The binder, a nanobody, covers a patch of the protein TusB where leucine-rich strands and loops meet neighbouring helices. All structures and binding effects described here are computed, and none has been measured.

Target: MSTLHIFSKPLAYYDSTQLENIIKDTDKVLLVGDACYAAKQYMQLNDSLLLLLEDAHARAIKLSLGQTLINYDEFVALTLSTNQSITW

Starting binder: AVQLQASGGGFVQPGGSLRLSCAASGFTFSNNHFGWFRQAPGKEREFVSYISLIGLSTYYADSVKGRFTISRDNSKNTVYLQMNSLRAEDTATYYCAKLEYFPPSTGNPEEIYWGQGTQVTVSS

Predicted complex (target, then binder):
Amino acid sequence: MSTLHIFSKPLAYYDSTQLENIIKDTDKVLLVGDACYAAKQYMQLNDSLLLLLEDAHARAIKLSLGQTLINYDEFVALTLSTNQSITW
Amino acid sequence: AVQLQASGGGFVQPGGSLRLSCAASGFTFSNNHFGWFRQAPGKEREFVSYISLIGLSTYYADSVKGRFTISRDNSKNTVYLQMNSLRAEDTATYYCAKLEYFPPSTGNPEEIYWGQGTQVTVSS
């Protein structure tokens, strides 16, 4: 049982304590849009993050250890392979 | 720490088969892409095969298409390379690597994360 969590805003927009309680270790966290700017901060929710390639490249995001890019085809495949998706 | 341990190499006659394994630890295996690379003596390291984090996207160098098959088992944190119809030119040390994305960027830190390679020698 796994959930794909999709974030489009900086982490400060959300209550990170609430998110830490909701996001499980078996879940996946994907950053799109402006959330990519806060990738370092999002590491506190999950030690392995996914970022949408187009959005990260458009924002010149420098990846660090534990961060992996996926393209649109991989994004679609991921939504099909998880039990549910939540867009925050 | 990231650890990648390639194994399964050996001596084989032309036309033979081998299966390489890459055991991974120290990171979330299911969130990472993987690739196989090889290096023959006196030659540059070259790309062999790639598999995406879900396993649905795979790519192969032209020199190995139709002969090699990459796969992964997320429950065992392991990537495989099935090598069939081996030829003398496949002789090399084979390395697995975790990849940020395909194609791997030159200078990407994730390109550095591979362990000792495994030797494949194809000769009569």

Numbering runs sequentially along each chain, without an antibody scheme. The binder's CDR1 loop hydrogen-bonds to target Lys28, Ser48, Thr68 and Leu69. CDR2 rests against the target helix carrying Glu74, and CDR3 reaches target Leu53, Leu63 and Leu65. Each variant is compared with the reference, the best design so far, which is initially the starting binder.

Q: What does K98F, at the base of CDR3, do?

A: Predicted binding is reduced. Binder Lys98 only grazes target Leu65, yet with phenylalanine the nanobody cannot be placed reliably. So faint a contact does not explain the loss.

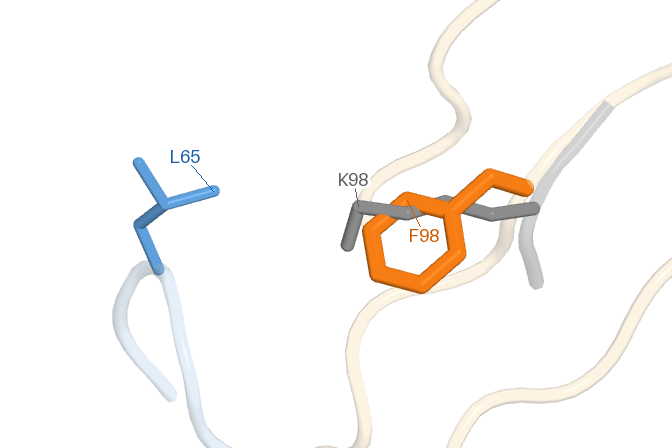
K98F laid onto the earlier design's pose near target Leu65, with the old side chain gray, the new one orange and the target blue. Throughout, dashed lines are the polar contacts of just the one model drawn; only those that persist from model to model count as bonds in the text.

Q: What about a phenylalanine further along CDR3, as E100F?

A: Predicted binding is greatly improved, and this variant becomes the reference. Like the glutamate, binder Phe100 touches target Leu63 and pairs its backbone with target Leu69, but it also covers target Ser64 and Leu65. A ring probably suits this greasy loop better than a charge. Binder Lys98 now engages target Leu65 and Thr68, and binder His33 settles against that threonine.

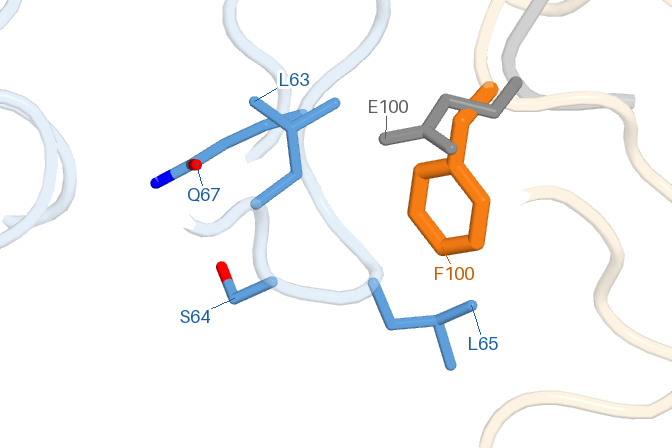
E100F with target Leu63, Ser64, Leu65 and Gln67.

Q: How do N31V and H33S fare together in CDR1?

A: They greatly reduce predicted binding, leaving no dependable binding mode. In the reference, binder Asn31 hydrogen-bonds to target Lys28 and Ser48, and binder His33 to the backbone of target Leu69. Valine's side chain cannot form such bonds, and serine may be too short.

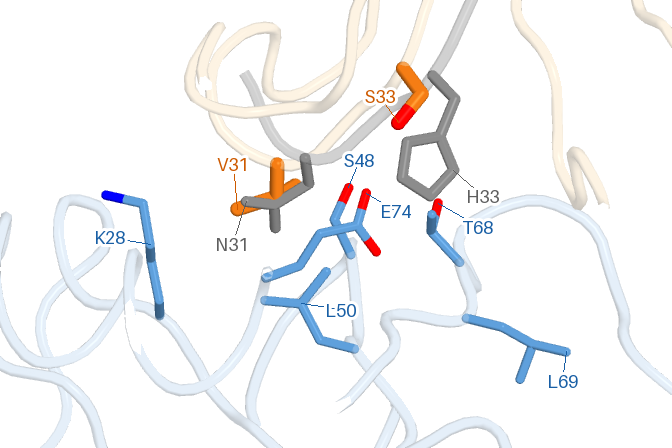
N31V and H33S with target Lys28, Ser48, Thr68 and Leu69.

Q: Suppose L53M in CDR2 is paired with K98L?

A: Predicted binding is sharply reduced. Binder Leu53 meets target Leu50, Ile70 and Glu74, whereas methionine keeps only Leu50. Binder Leu98 gives up lysine's contact with target Leu65 and its hydrogen bonds to target Thr68 and the Gln67 backbone. Binder Tyr113 also loses target Leu65. Either replacement could be responsible.

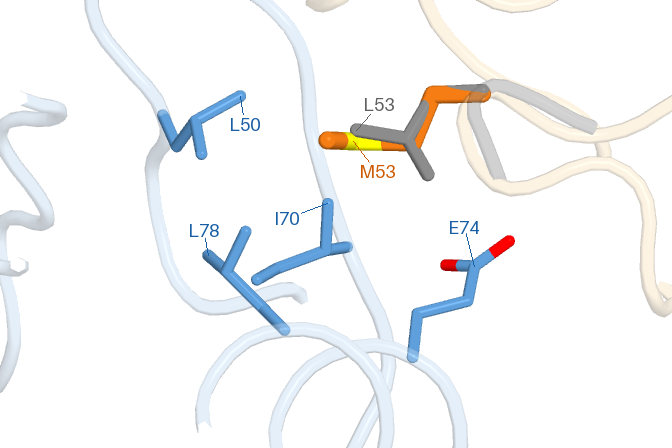
L53M with target Leu50, Ile70, Glu74 and Leu78.

Q: What follows from H33R alone?

A: Predicted binding is greatly reduced, and the complex becomes uncertain. Binder His33 lies against target Thr68 while bonding to the Leu69 backbone, a site for which arginine is probably too long.

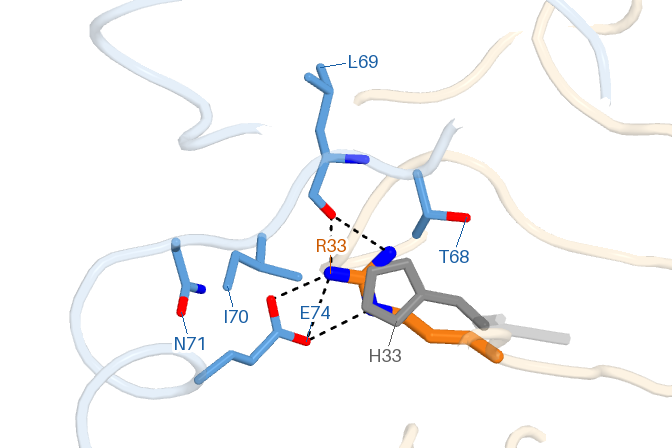
H33R with target Thr68, Leu69 and Glu74.

Q: And N32V in CDR1 with S52T in CDR2?

A: The pair strongly reduces predicted binding, with no convincing placement. Binder Asn32 hydrogen-bonds to target Thr68, while binder Ser52 merely brushes target Glu74. Losing the bond is a plausible cause, though neither replacement is tested alone.

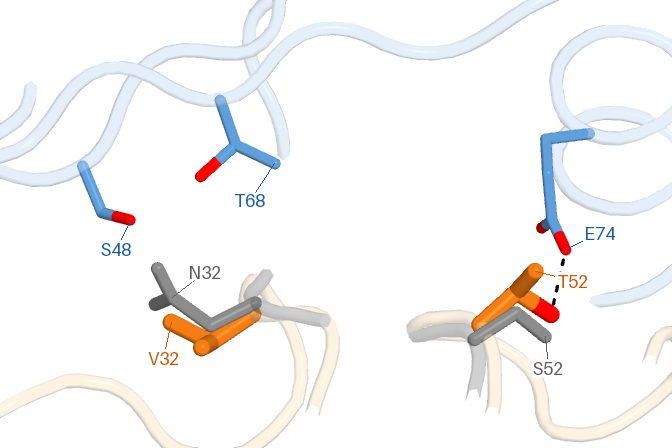
S52T and N32V with target Ser48, Thr68 and Glu74.

Q: What does Y113I do at the end of CDR3?

A: It reduces predicted binding. Binder Tyr113 rests on target Leu65, which isoleucine hardly reaches. Binder Lys98 and Phe100 lose that leucine too, and Lys98 loses its bond to target Thr68, suggesting that the tyrosine supports a whole cluster.

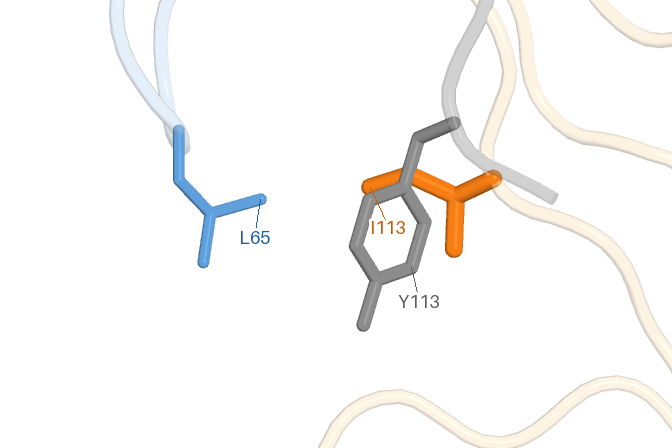
Y113I beside target Leu65.

Q: How does S52Y combine with K98L?

A: Predicted binding is greatly reduced, and no reliable arrangement emerges. Leucine cannot reproduce binder Lys98's bonds to target Gln67 and Thr68. Tyrosine may also crowd the space beside target Glu74.

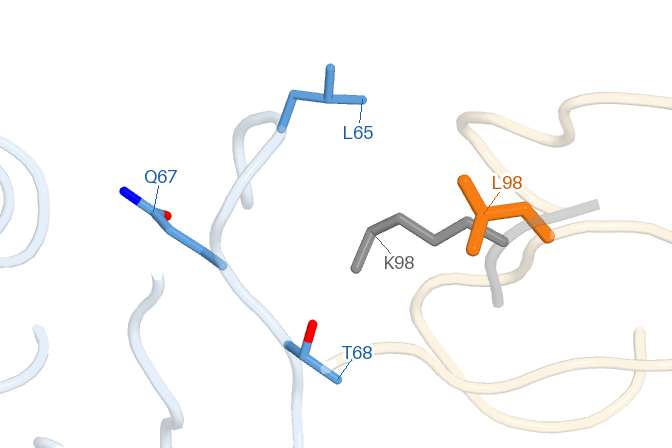
K98L with target Leu65, Gln67 and Thr68.

Q: What if those positions take S52F and K98I?

A: Again predicted binding is greatly reduced and the placement is doubtful. Isoleucine likewise lacks an amine to offer target Gln67 and Thr68, but its effect cannot be separated from that of the ring at binder position 52.

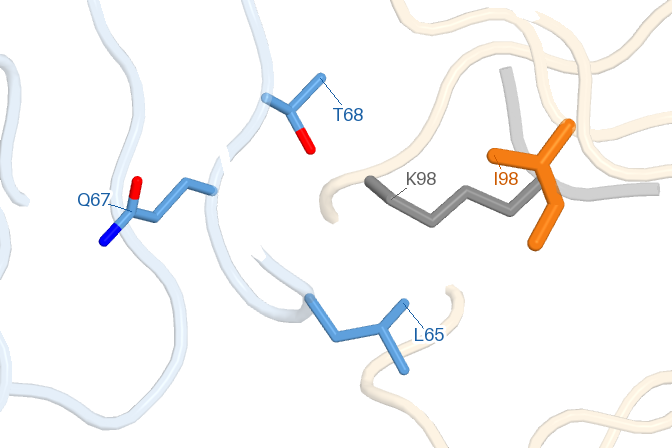
K98I with target Leu65, Gln67 and Thr68.

Q: What comes of two lysines, N31K and Y113K?

A: Predicted binding is much reduced, without a trustworthy model of the complex. Binder Lys31 may be repelled by target Lys28, the asparagine's former partner, while binder Lys113 removes the ring that covered target Leu65.

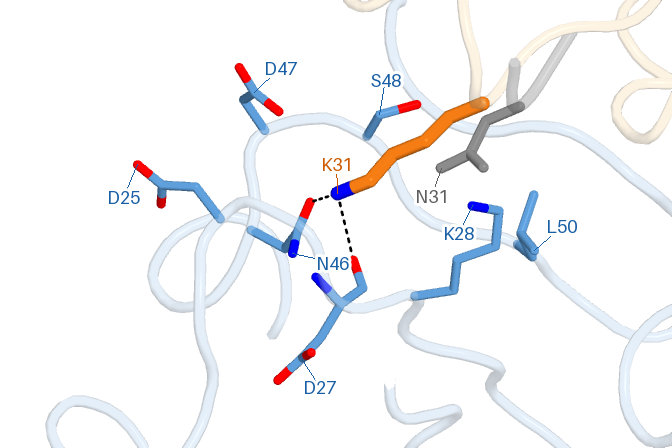
N31K with target Lys28, Asp47, Ser48 and Leu50.

Q: How about L53N with Y113W?

A: This variant shows greatly reduced predicted binding and no settled orientation. Asparagine at binder position 53 is probably too polar for target Leu50 and Ile70. Whether tryptophan alone could suit target Leu65 remains open.

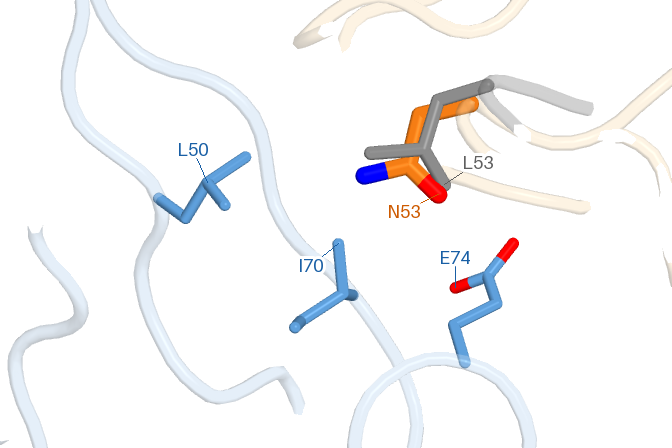
L53N with target Leu50, Ile70 and Glu74.

Q: What happens with H33N and L53F?

A: Predicted binding is reduced. Binder Asn33 only skims target Thr68 and lacks the bond to Leu69. Binder Phe53 keeps target Leu50 and Ile70 but loses Glu74, and binder Ser30 releases target Lys28. New hydrogen bonds, from binder Tyr101 to target Asn71 and binder Glu110 to target His57, apparently fail to compensate.

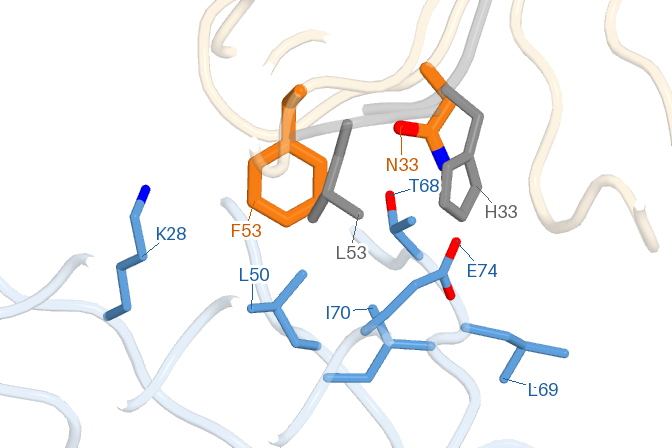
L53F and H33N with target Leu50, Thr68, Leu69, Ile70 and Glu74.

Q: Where do T28V in CDR1 and Y101I in CDR3 lead?

A: To improved predicted binding and a new reference. Binder position 28 still touches target Ser48, and binder Ile101 meets target Leu53 and Leu69 as tyrosine did. Isoleucine may fit those leucines more neatly, but the unchanged contacts do not explain the gain.

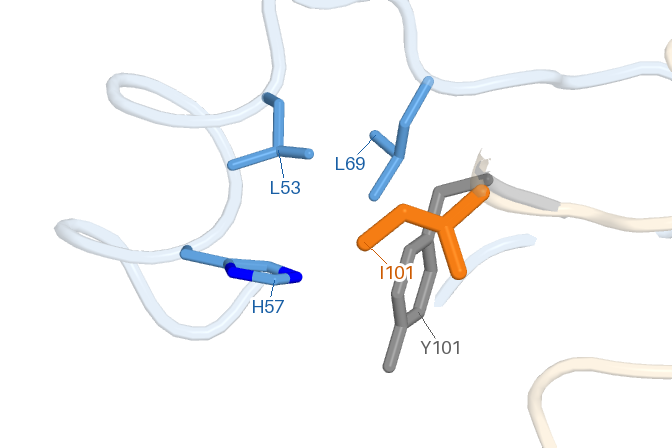
Y101I with target Leu53, His57 and Leu69.

Q: What about F27I in CDR1 with V28T, which restores the threonine?

A: Predicted binding is improved, and both replacements enter the reference. Binder Phe27 grazes target Leu65, whereas Ile27 has no lasting target contact. Binder Thr28 touches target Ser48 just as valine did. These contacts offer no clear explanation.

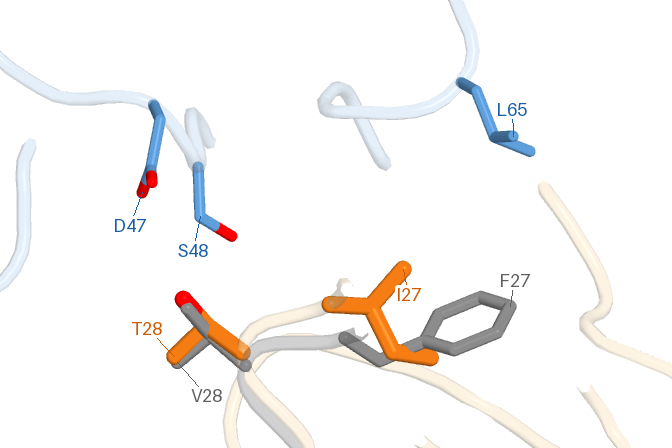
V28T and F27I with target Asp47, Ser48 and Leu65.

Q: How do two leucines, N31L and F100L, compare?

A: They reduce predicted binding greatly. Both keep their backbone bonds, but binder Leu31 only touches target Lys28 and Ser48, where asparagine formed hydrogen bonds, and binder Leu100 misses target Leu65. Binder Ser30 loses target Lys28 and binder Leu53 loses target Leu50, although binder Thr28 gains a bond to target Ser48.

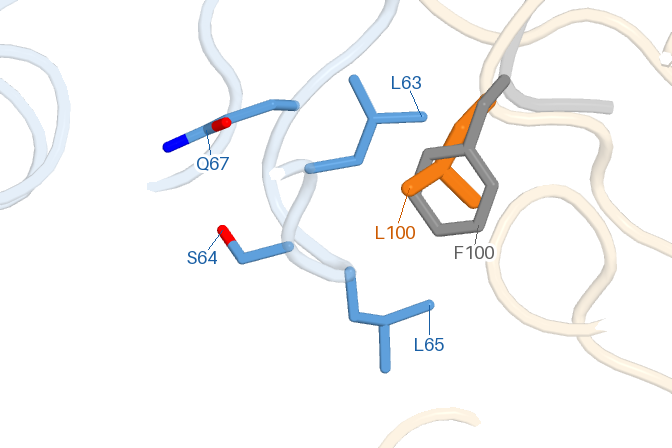
F100L with target Leu63, Ser64, Leu65 and Gln67.

Q: What is the effect of H33F with P103D in CDR3?

A: Predicted binding is strongly reduced, and the binder's position is unresolved. Phenylalanine lacks the ring nitrogens that let histidine bond to the backbone of target Leu69. Binder Pro103 has no stable target contact, though replacing it could alter the loop.

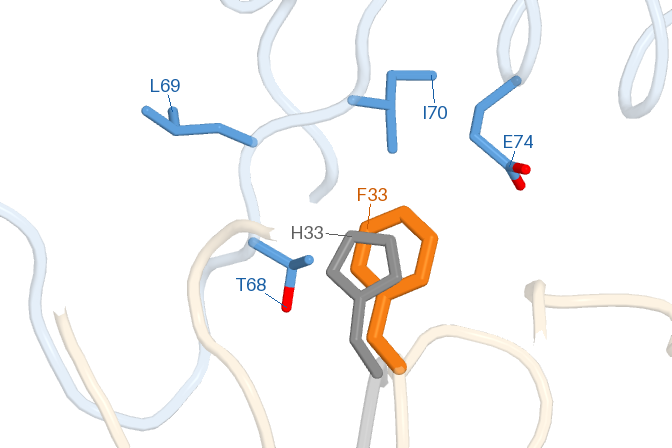
H33F with target Thr68, Leu69, Ile70 and Glu74.

Q: And T28Q together with Y113I?

A: Here predicted binding is greatly reduced. Binder Gln28 still touches target Ser48, but binder Ile113 scarcely meets target Leu65, and binder Lys98 loses target Leu65 and Gln67. This echoes Y113I alone, though glutamine may contribute.

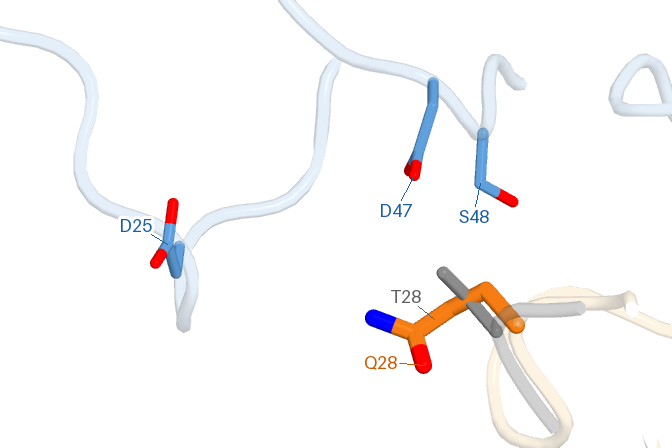
T28Q with target Asp25, Asp47 and Ser48.

Q: What does H33D do by itself?

A: It greatly reduces predicted binding. Histidine's contacts with target Thr68 and Leu69 give way to a negative charge near target Glu74. Repulsion may explain why binder Leu53 also loses target Leu50 and Ile70, and binder Ile54 loses target Leu78.

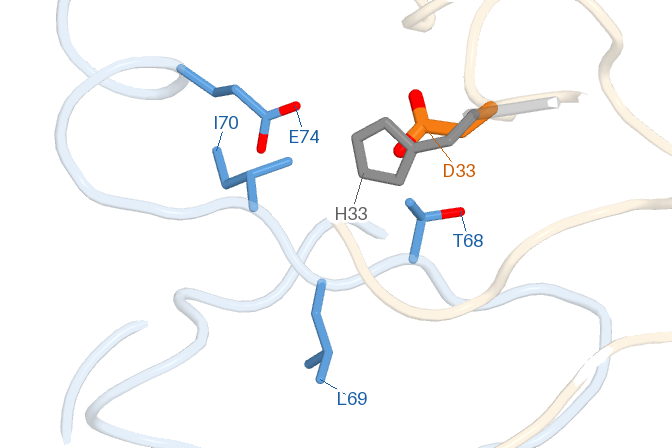
H33D with target Thr68, Leu69, Ile70 and Glu74.

The best design overall carries F27I, E100F and Y101I. Its modelled interface is confident, and its predicted binding is greatly improved over the start.

Final binder: AVQLQASGGGFVQPGGSLRLSCAASGITFSNNHFGWFRQAPGKEREFVSYISLIGLSTYYADSVKGRFTISRDNSKNTVYLQMNSLRAEDTATYYCAKLFIFPPSTGNPEEIYWGQGTQVTVSS

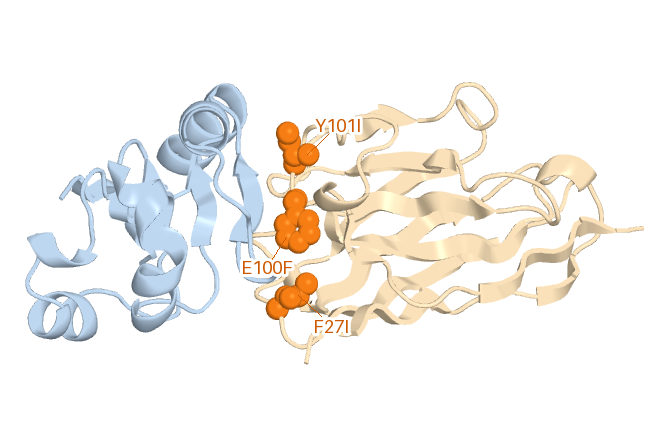
The final complex, with the target pale blue, the binder pale orange and side chains that differ from the start as orange spheres.

For this target, the predictions favor hydrophobic cover over the leucines beside a precise set of hydrogen bonds. The clearest gain is an aromatic ring at binder position 100, over target Leu63 to Leu65, with binder Tyr113 and Lys98 gathered around the same Leu65. Aliphatic side chains serve at binder positions 53, 54 and 101, although Ile54 is never varied and the individual effects of Ile101 and Ile27 are not isolated.

On the polar side, the predictions favor keeping binder Asn31 for target Lys28 and Ser48, binder Asn32 and Lys98 for target Thr68, and binder His33 for the backbone of target Leu69. They disfavor arginine or aspartate at binder position 33 and loss of the ring at 113. Largely on the evidence of paired replacements, they also disfavor trading these hydrogen-bonding side chains for greasy ones.